The target was 5'(3')-deoxyribonucleotidase.

Target sequence: MVIFVDMDEVIADTYGAHIEIYNKQFSENLTLELCNGNEVWRMVPPERQQSVRDHARNRGFFRNLKPIKNAQVVLRKLNEKHEVYIASAAMQFPNSLEEKSDWLDEHLSFIPWQNRILCGHKHILLGDVLIDDRSYNLEKFDGRTLLFTSPHNIRTTGFERANNWLEVADKLL

Starting minibinder sequence: MKEIPSKEFVERLEKKLAETDDPDLRELLKEAIKQAKNNPTVRGREERGNLLMEVVFKGKPFVYAV

Folding the sequences together gives this model.
């Protein structure tokens, strides 16, 4: 199969990074549970919201992301059996392309740069499976879609869902 | 990867540029078009009907799907 996989909130934990940076920045104790399915920036005082949204503009934000649990092991097995591509649509932040490239070289070295796709819209990609955390990327894809559970999409319906990388493995391996 | 006539990529990229208002996508498309026009051929491949062009952004190589 040809499998397309989003990076942010599917392979790399941007949500946890926002919480960790915020708590250190302001000496707070925000937790995933307290966010209750909201975006992290919505859970902070109004005067701090722009600072949280701007985390991704700071050098090192993308470079230092933690892999999502079991993503590397399952992706390695998928790549042995299928053609796996990392797909990215958004290039909004300074240094994000360089840092994401270096991050993938460290954590997913078995995915060569030739299989790291930039595209305008993920639905234009032709393949068998798209794994993404955003419903707007899945809606028009002409193939099987897996909504990968992220804290911000816990209420989204209408898609086949995978709650973690072990469920992805059960569905695709 | 193989050498593909740049015209095939330029035509698809310019069509997509005309269809989108997203400022971030337009920036990427303009840079990809610039790189495609530098030579009569570019390195790329076709996979399952995807036309993929080699591109460089900030010194890092990627493939761009047209």
């Amino acid at each position: 199969m040809v499998i397309f996989v989003d990076m942010d909130e599917v392979i790399a934990d941007t949500y946890g990074a926002h919480i960790e940076i915020y708590n250190k920045q302001f000496s707070e104790n925000l937790t995933l549970e307290l966010c209750n399915g909201n975006e992290v920036w919505r859970m902070v005082p109004p005067e701090r919201q722009q600072s949280v949204r701007d985390h991704a503009r700071n050098r090192g934000f993308f470079r230092n992301l933690k892999p999502i649990k079991n993503a590397q092991v399952v992706l390695r097995k998928l790549n042995e059996k299928h053609e796996v591509y990392i797909a990215s649509a958004a290039m909004q932040f300074p240094n994000s392309l360089e840092e994401k490239s270096d991050w993938l070289d460290e954590h997913l070295s078995f995915i060569p740069w030739q299989n790291r796709i930039l595209c305008g819209h993920k639905h234009i990609l032709l393949g068998d499976v798209l794994i993404d955390d955003r419903s707007y990327n899945l809606e028009k894809f002409d193939g099987r879609t897996l909504l990968f559970t992220s804290p911000h999409n816990i209420r989204t319906t209408g898609f086949e869902r995978a709650n973690n990388w072990l469920e992805v493995a059960d569905k695709l391996l | 990867m193989k050498e593909i006539p740049s015209k095939e990529f330029v035509e698809r990229l310019e069509k997509k540029l005309a269809e989108t208002d997203d400022p971030d996508l337009r920036e990427l498309l303009k840079e990809a078009i610039k790189q495609a026009k530098n030579n009569p051929t570019v390195r790329g491949r076709e996979e399952r009907g995807n036309l993929l062009m080699e591109v460089v952004f900030k010194g890092k190589p990627f493939v761009y799907a047209v």

All structures and binding outcomes described here were computed, and no experimental measurement supports them.

The first mutant carried L25Y, in helix 2 of the binder, where the leucine had made no lasting contact with the target. With this mutation introduced, the predicted verdict for binding was improvement. The tyrosine lay against the target's loop residues A90 and G120, probably because its longer, flat side chain could cover a surface that leucine did not reach. This mutant replaced the starting design as the reference, the best design so far, on which each new mutant was built and against which it was judged.

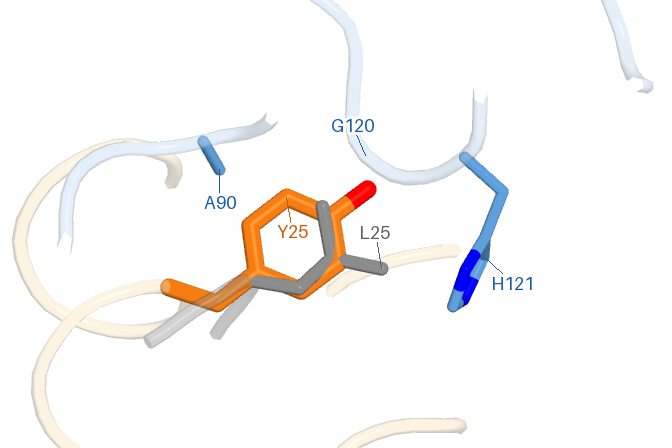
L25Y near target residues A90, G120 and H121, with the old side chain in gray, the new one in orange and the target's residues in blue. Throughout, dashed lines are the polar contacts of just the one model drawn; only those that persist from model to model count as bonds in the text.

In strand 4 of the binder, F62M replaced a ring that had rested on the target's L97, S101 and L118. The mutant's predicted affinity stayed about level with that of the reference, and the mutation was not kept. Methionine still touched L97 and L118, although contact with S101 lapsed, as did a backbone hydrogen bond from binder V63 to target R116. The two leucines apparently accepted a flexible nonpolar partner as readily as an aromatic one.

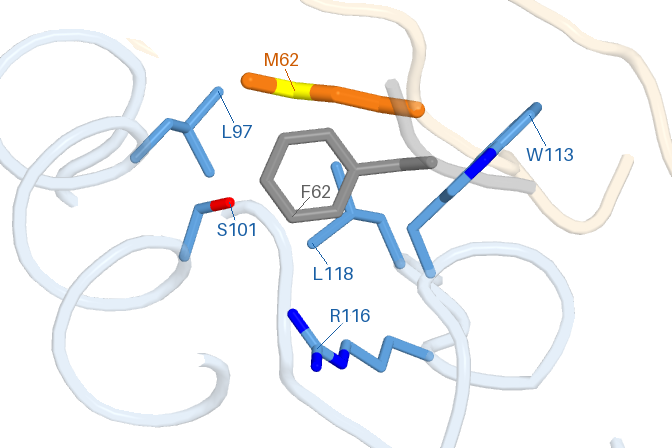
F62M with target residues L97, S101, W113, R116 and L118.

R45V and N50H were made together. Binder R45, in strand 2, had formed a hydrogen bond to the backbone of target Q114, while N50, in strand 3, had leaned on target L126 and bonded to its backbone. Once both mutations were in place, the binder was predicted to bind more loosely, and the pair was dropped. V45 found no steady partner, and H50 bonded to the backbone of target I124 instead, touching I124, L125 and L126. Either the lost bond or the relocated one could have been responsible.

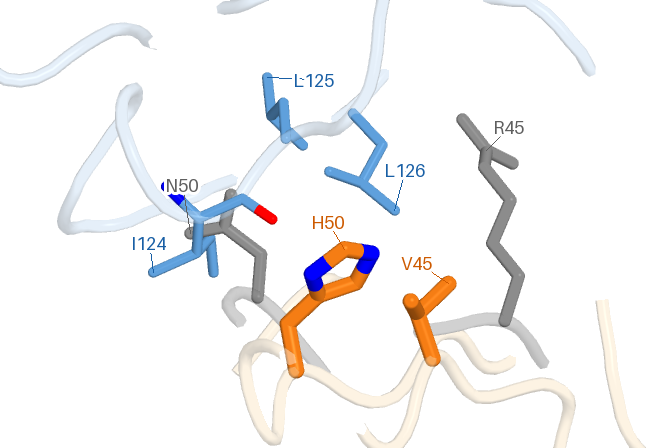
N50H and R45V, with target residues I124, L125 and L126 and the old binder superimposed on the new pose.

R48Y altered a binder loop residue that had touched target V2 and formed a salt bridge with target D128. In the model, the binder bearing it engaged the target about as tightly as the reference did, so arginine stayed. The tyrosine kept the V2 contact and also met target E83, to which it made a hydrogen bond. This new interaction may have offset the missing salt bridge.

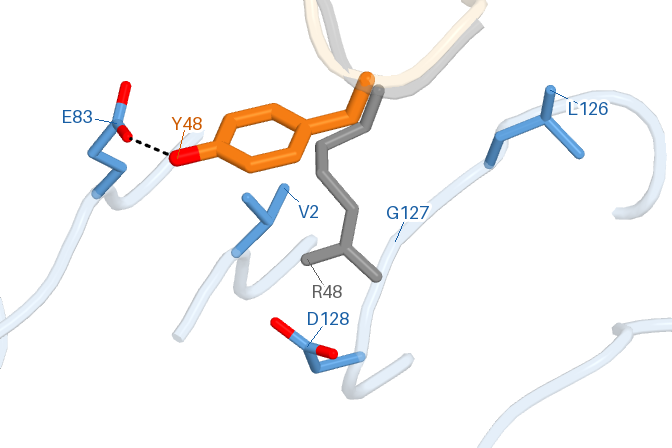
R48Y with target residues V2, E83, L126, G127 and D128.

A65M lengthened a side chain in binder strand 4, where the alanine had shared a backbone hydrogen bond with target L118. Predicted binding went down sharply, and the mutation was discarded. The backbone bond survived, the methionine touched target I124 and L125, and binder R45 gained a hydrogen bond to target Y85. These contacts did not explain the loss, though a long side chain may have been hard to accommodate beside the paired strands.

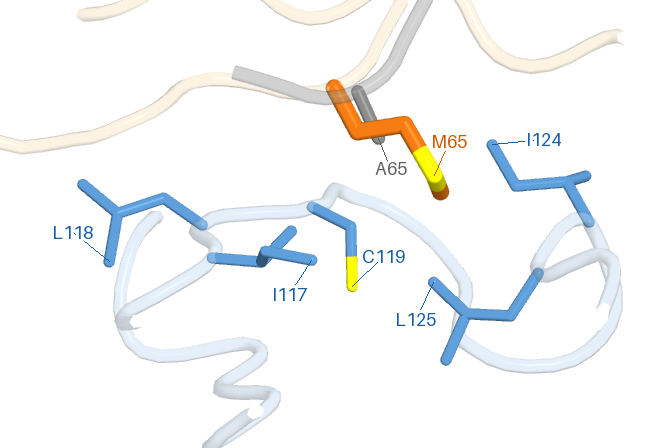
A65M with target residues I117, L118, C119, I124 and L125.

P61M and F62E changed neighbours in the same strand, where the proline had lain against target W113 and the phenylalanine against target L97, S101 and L118. Owing to the pair, the modelled complex weakened, and the reference stood. M61 still met W113, but E62 retained only L118, the binder shifted on the target, and the salt bridge from binder R48 to target D128 was lost. A charge beside two leucines was a plausible cause, although its effect could not be separated from that of removing the proline.

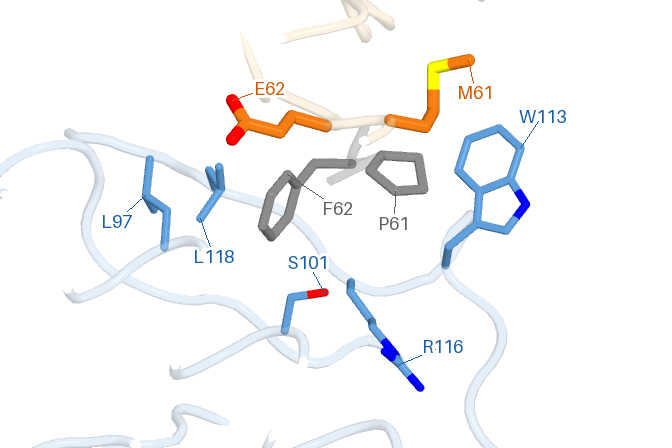
F62E and P61M with target residues L97, S101, W113, R116 and L118.

Another mutant combined N50H with V63I. Binder N50 had bonded to the backbone of target L126, and V63, in strand 4, had touched target W113, Q114 and I117 while pairing its backbone with R116 and L118. The computed verdict for binding was impairment, and neither mutation was retained. Isoleucine reproduced the valine's contacts, whereas histidine merely touched target I124, without a hydrogen bond. Binder R45 also lost its bond to target Q114. Position 50 was the likelier source of the decline, but the added bulk at 63 could not be excluded.

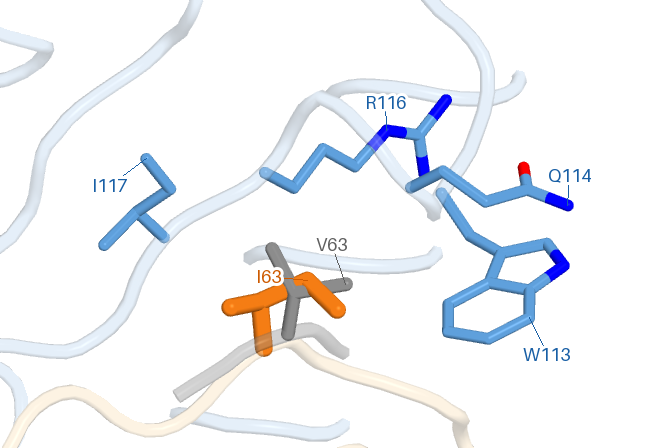
V63I with target residues W113, Q114, R116 and I117.

N50I changed that asparagine alone, replacing the amide that had held the backbone of target L126. The mutant's predicted affinity sank below that of the reference, and asparagine was kept. Isoleucine touched target I124 and L126, but its side chain could form no hydrogen bond. The binder moved, separating its Y25 from target G120 and breaking the bond from its R45 to target Q114. Together with the histidine mutants, this suggested that a small polar side chain here helped to seat the binder.

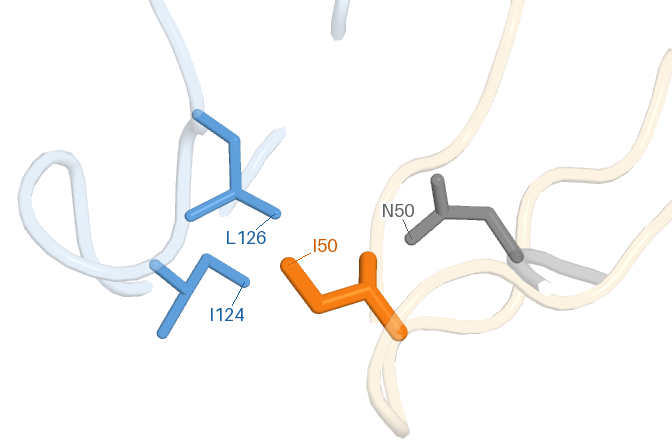
N50I with target residues I124 and L126, the old binder superimposed on the new pose.

In binder helix 2, D24E extended an acidic residue that had touched target Q92. With glutamate in place, the binder was expected to bind much as before, and the mutation was not carried forward. The longer side chain traded Q92 for a salt bridge with target R57. Surface ion pairs compete with water and often yield little net gain, which may have been the case here.

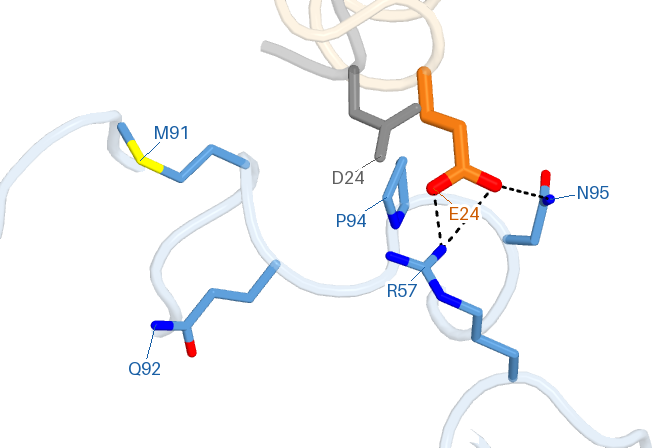
D24E with target residues R57, M91, Q92, P94 and N95.

G49W placed tryptophan in a binder loop, at a glycine that had only grazed target L126. The binder bearing it was predicted to engage the target far less tightly than the reference did, and it was set aside. The mutant could not be placed reliably on the target, so no new contacts could be assigned. The loop may have needed backbone angles that favor glycine, or may have had no room for an indole ring.

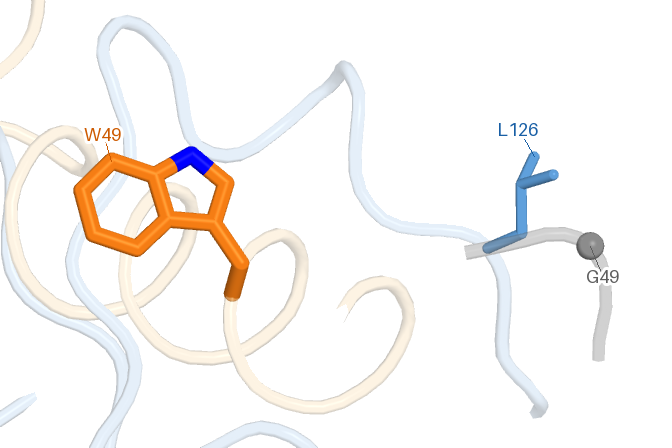
G49W with target residue L126, the mutant superimposed on the reference's pose.

L52M, in binder strand 3, replaced a leucine that had been in marginal contact with target I117. Computed binding essentially stayed put, and leucine remained. Methionine settled more fully against I117, but exchanging one nonpolar side chain for another of similar size seemed to matter little.

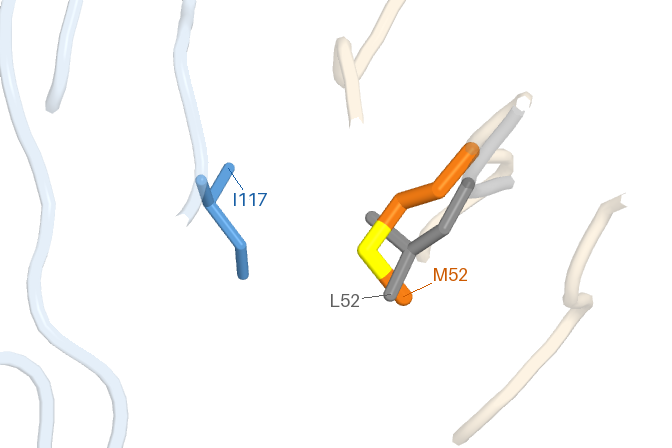
L52M with target residue I117.

Farther along that strand, E54R reversed the charge of a residue that had lain against target W113. Owing to this mutation, the complex weakened in the prediction, and glutamate was retained. Arginine still touched W113, but contacts changed elsewhere. Binder M1 and R45 lost their links to target Q114, and Y25 left target G120, while binder D24 and R48 picked up target N95 and L126, respectively. The local contact offered no explanation, and the charge reversal may have acted indirectly.

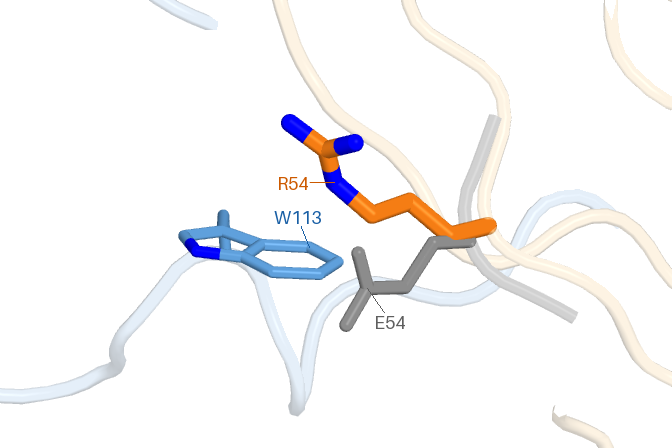
E54R with target residue W113.

R45K and E47L were introduced together in binder strand 2. R45 had bonded to the backbone of target Q114, and E47 had bonded to target Y85 while sitting close to the similarly charged target E83. The predicted verdict for binding was improvement, and this mutant, which still carried L25Y, became the reference. K45 now supplied a hydrogen bond to Y85, and L47 rested on target V2 and Y85. Exchanging charge repulsion for nonpolar contact while keeping a polar partner for Y85 probably helped, although neither mutation was tested alone.

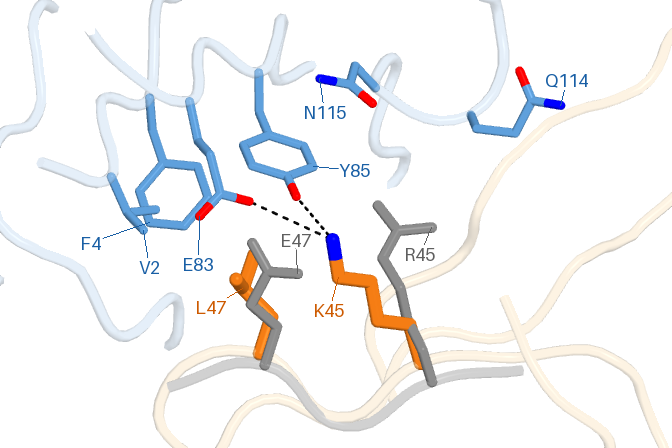
E47L and R45K with target residues V2, F4, E83, Y85, Q114 and N115.

Y64D put aspartate into binder strand 4, where the tyrosine had rested on target L118. The mutant's predicted affinity fell far below that of the new reference, and it was discarded. No dependable arrangement of the complex emerged. A short, charged side chain would be costly to bury beside leucine, and aspartate's low preference for strands may also have disturbed the backbone pairing.

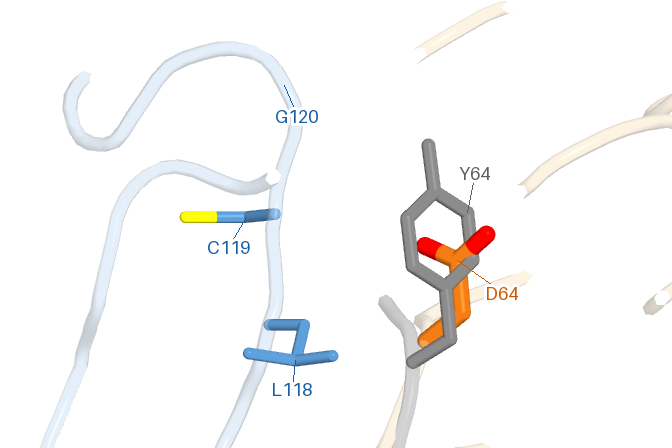
Y64D with target residues L118, C119 and G120, the mutant superimposed on the reference's pose.

L28E was paired with F62L. Binder L28, in helix 2, had only brushed target A90 and M91, while F62 had covered target L97, S101 and L118. Once both were changed, the modelled binder held the target about as before, and the reference was unchanged. E28 formed a hydrogen bond to target H121 and L62 kept L97 and L118, while binder K45 lost its bond to target Y85. Gains and losses may have cancelled, but the result agreed with F62M in suggesting that position 62 did not require a ring.

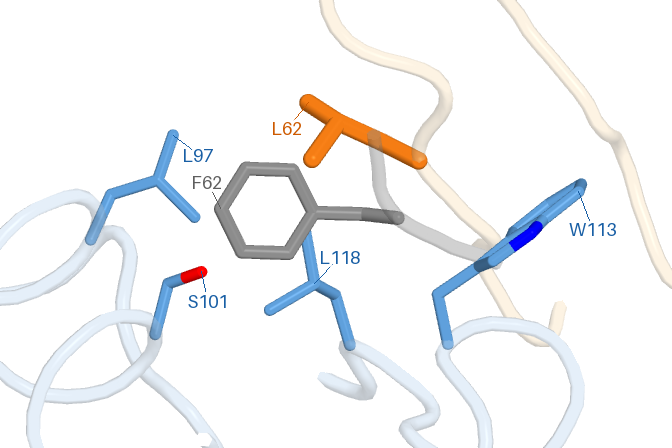
F62L with target residues L97, S101, W113 and L118.

Y64L exchanged the binder tyrosine that lay on target L118 for leucine. The binder bearing it was predicted to engage the target more tightly than the reference did, and the mutation was kept. Leucine preserved the L118 contact. Elsewhere, binder D22 came to touch target M91 and bond to the backbone of Q92, and binder Y25 gained contact with target A90, while F62 left target S101. Given the result with aspartate, the position seemed to favor a compact side chain only if it was nonpolar, perhaps because leucine let the region around helix 2 settle closer while still covering L118.

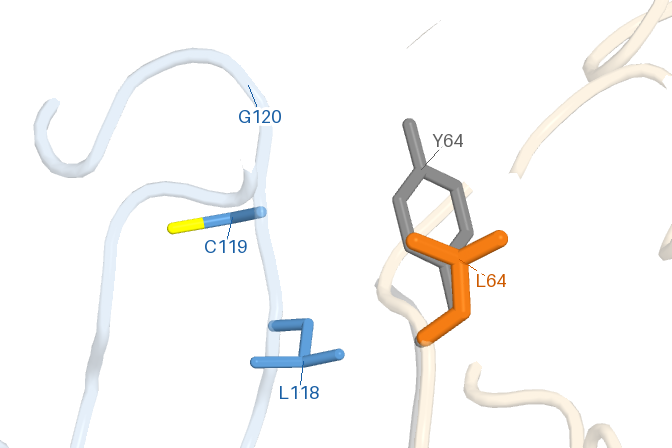
Y64L with target residues L118, C119 and G120.

That mutant was the best design overall. It carried L25Y, R45K, E47L and Y64L, ranked far above the starting design in predicted binding, and had a confidently modelled interface.

Final minibinder sequence: MKEIPSKEFVERLEKKLAETDDPDYRELLKEAIKQAKNNPTVRGKELRGNLLMEVVFKGKPFVLAV

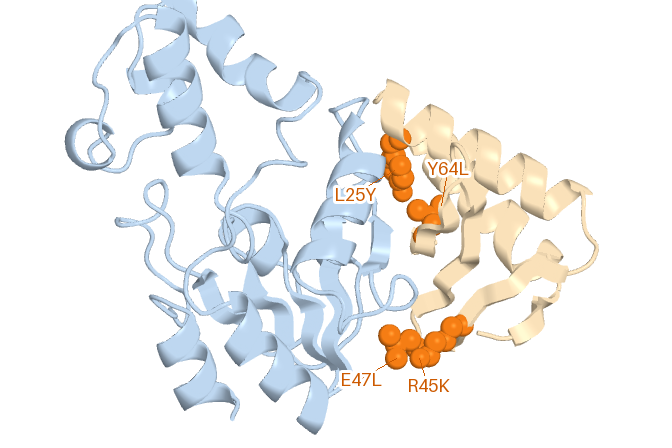
The whole final complex, with the target in pale blue, the binder in pale orange and the side chains that differ from the start as orange spheres.

Against this target, the predictions favored a binder whose strand 4 paired with the backbone of target L118 through positions 63 and 65, surrounded by nonpolar contacts. Binder P61 and V63 lay on target W113, F57 and F62 on target L97, and F62 and L64 on target L118. Position 62 accepted an aromatic or a flexible nonpolar side chain, position 64 did best with leucine, and position 65 fared much better with a small alanine than with methionine.

Around that core, the predictions favored tyrosine at binder position 25 to reach target A90 and G120, and lysine at 45 together with leucine at 47 to meet the target's V2 and Y85 patch. They also favored keeping glycine at 49, asparagine at 50 for the backbone of target L126, and glutamate at 54 beside target W113. Binder positions 24, 48 and 52 tolerated the alternatives tried. The changes to avoid were bulk at 49 or 65, an acidic residue at 64 and probably at 62, replacement of the asparagine at 50, and arginine at 54.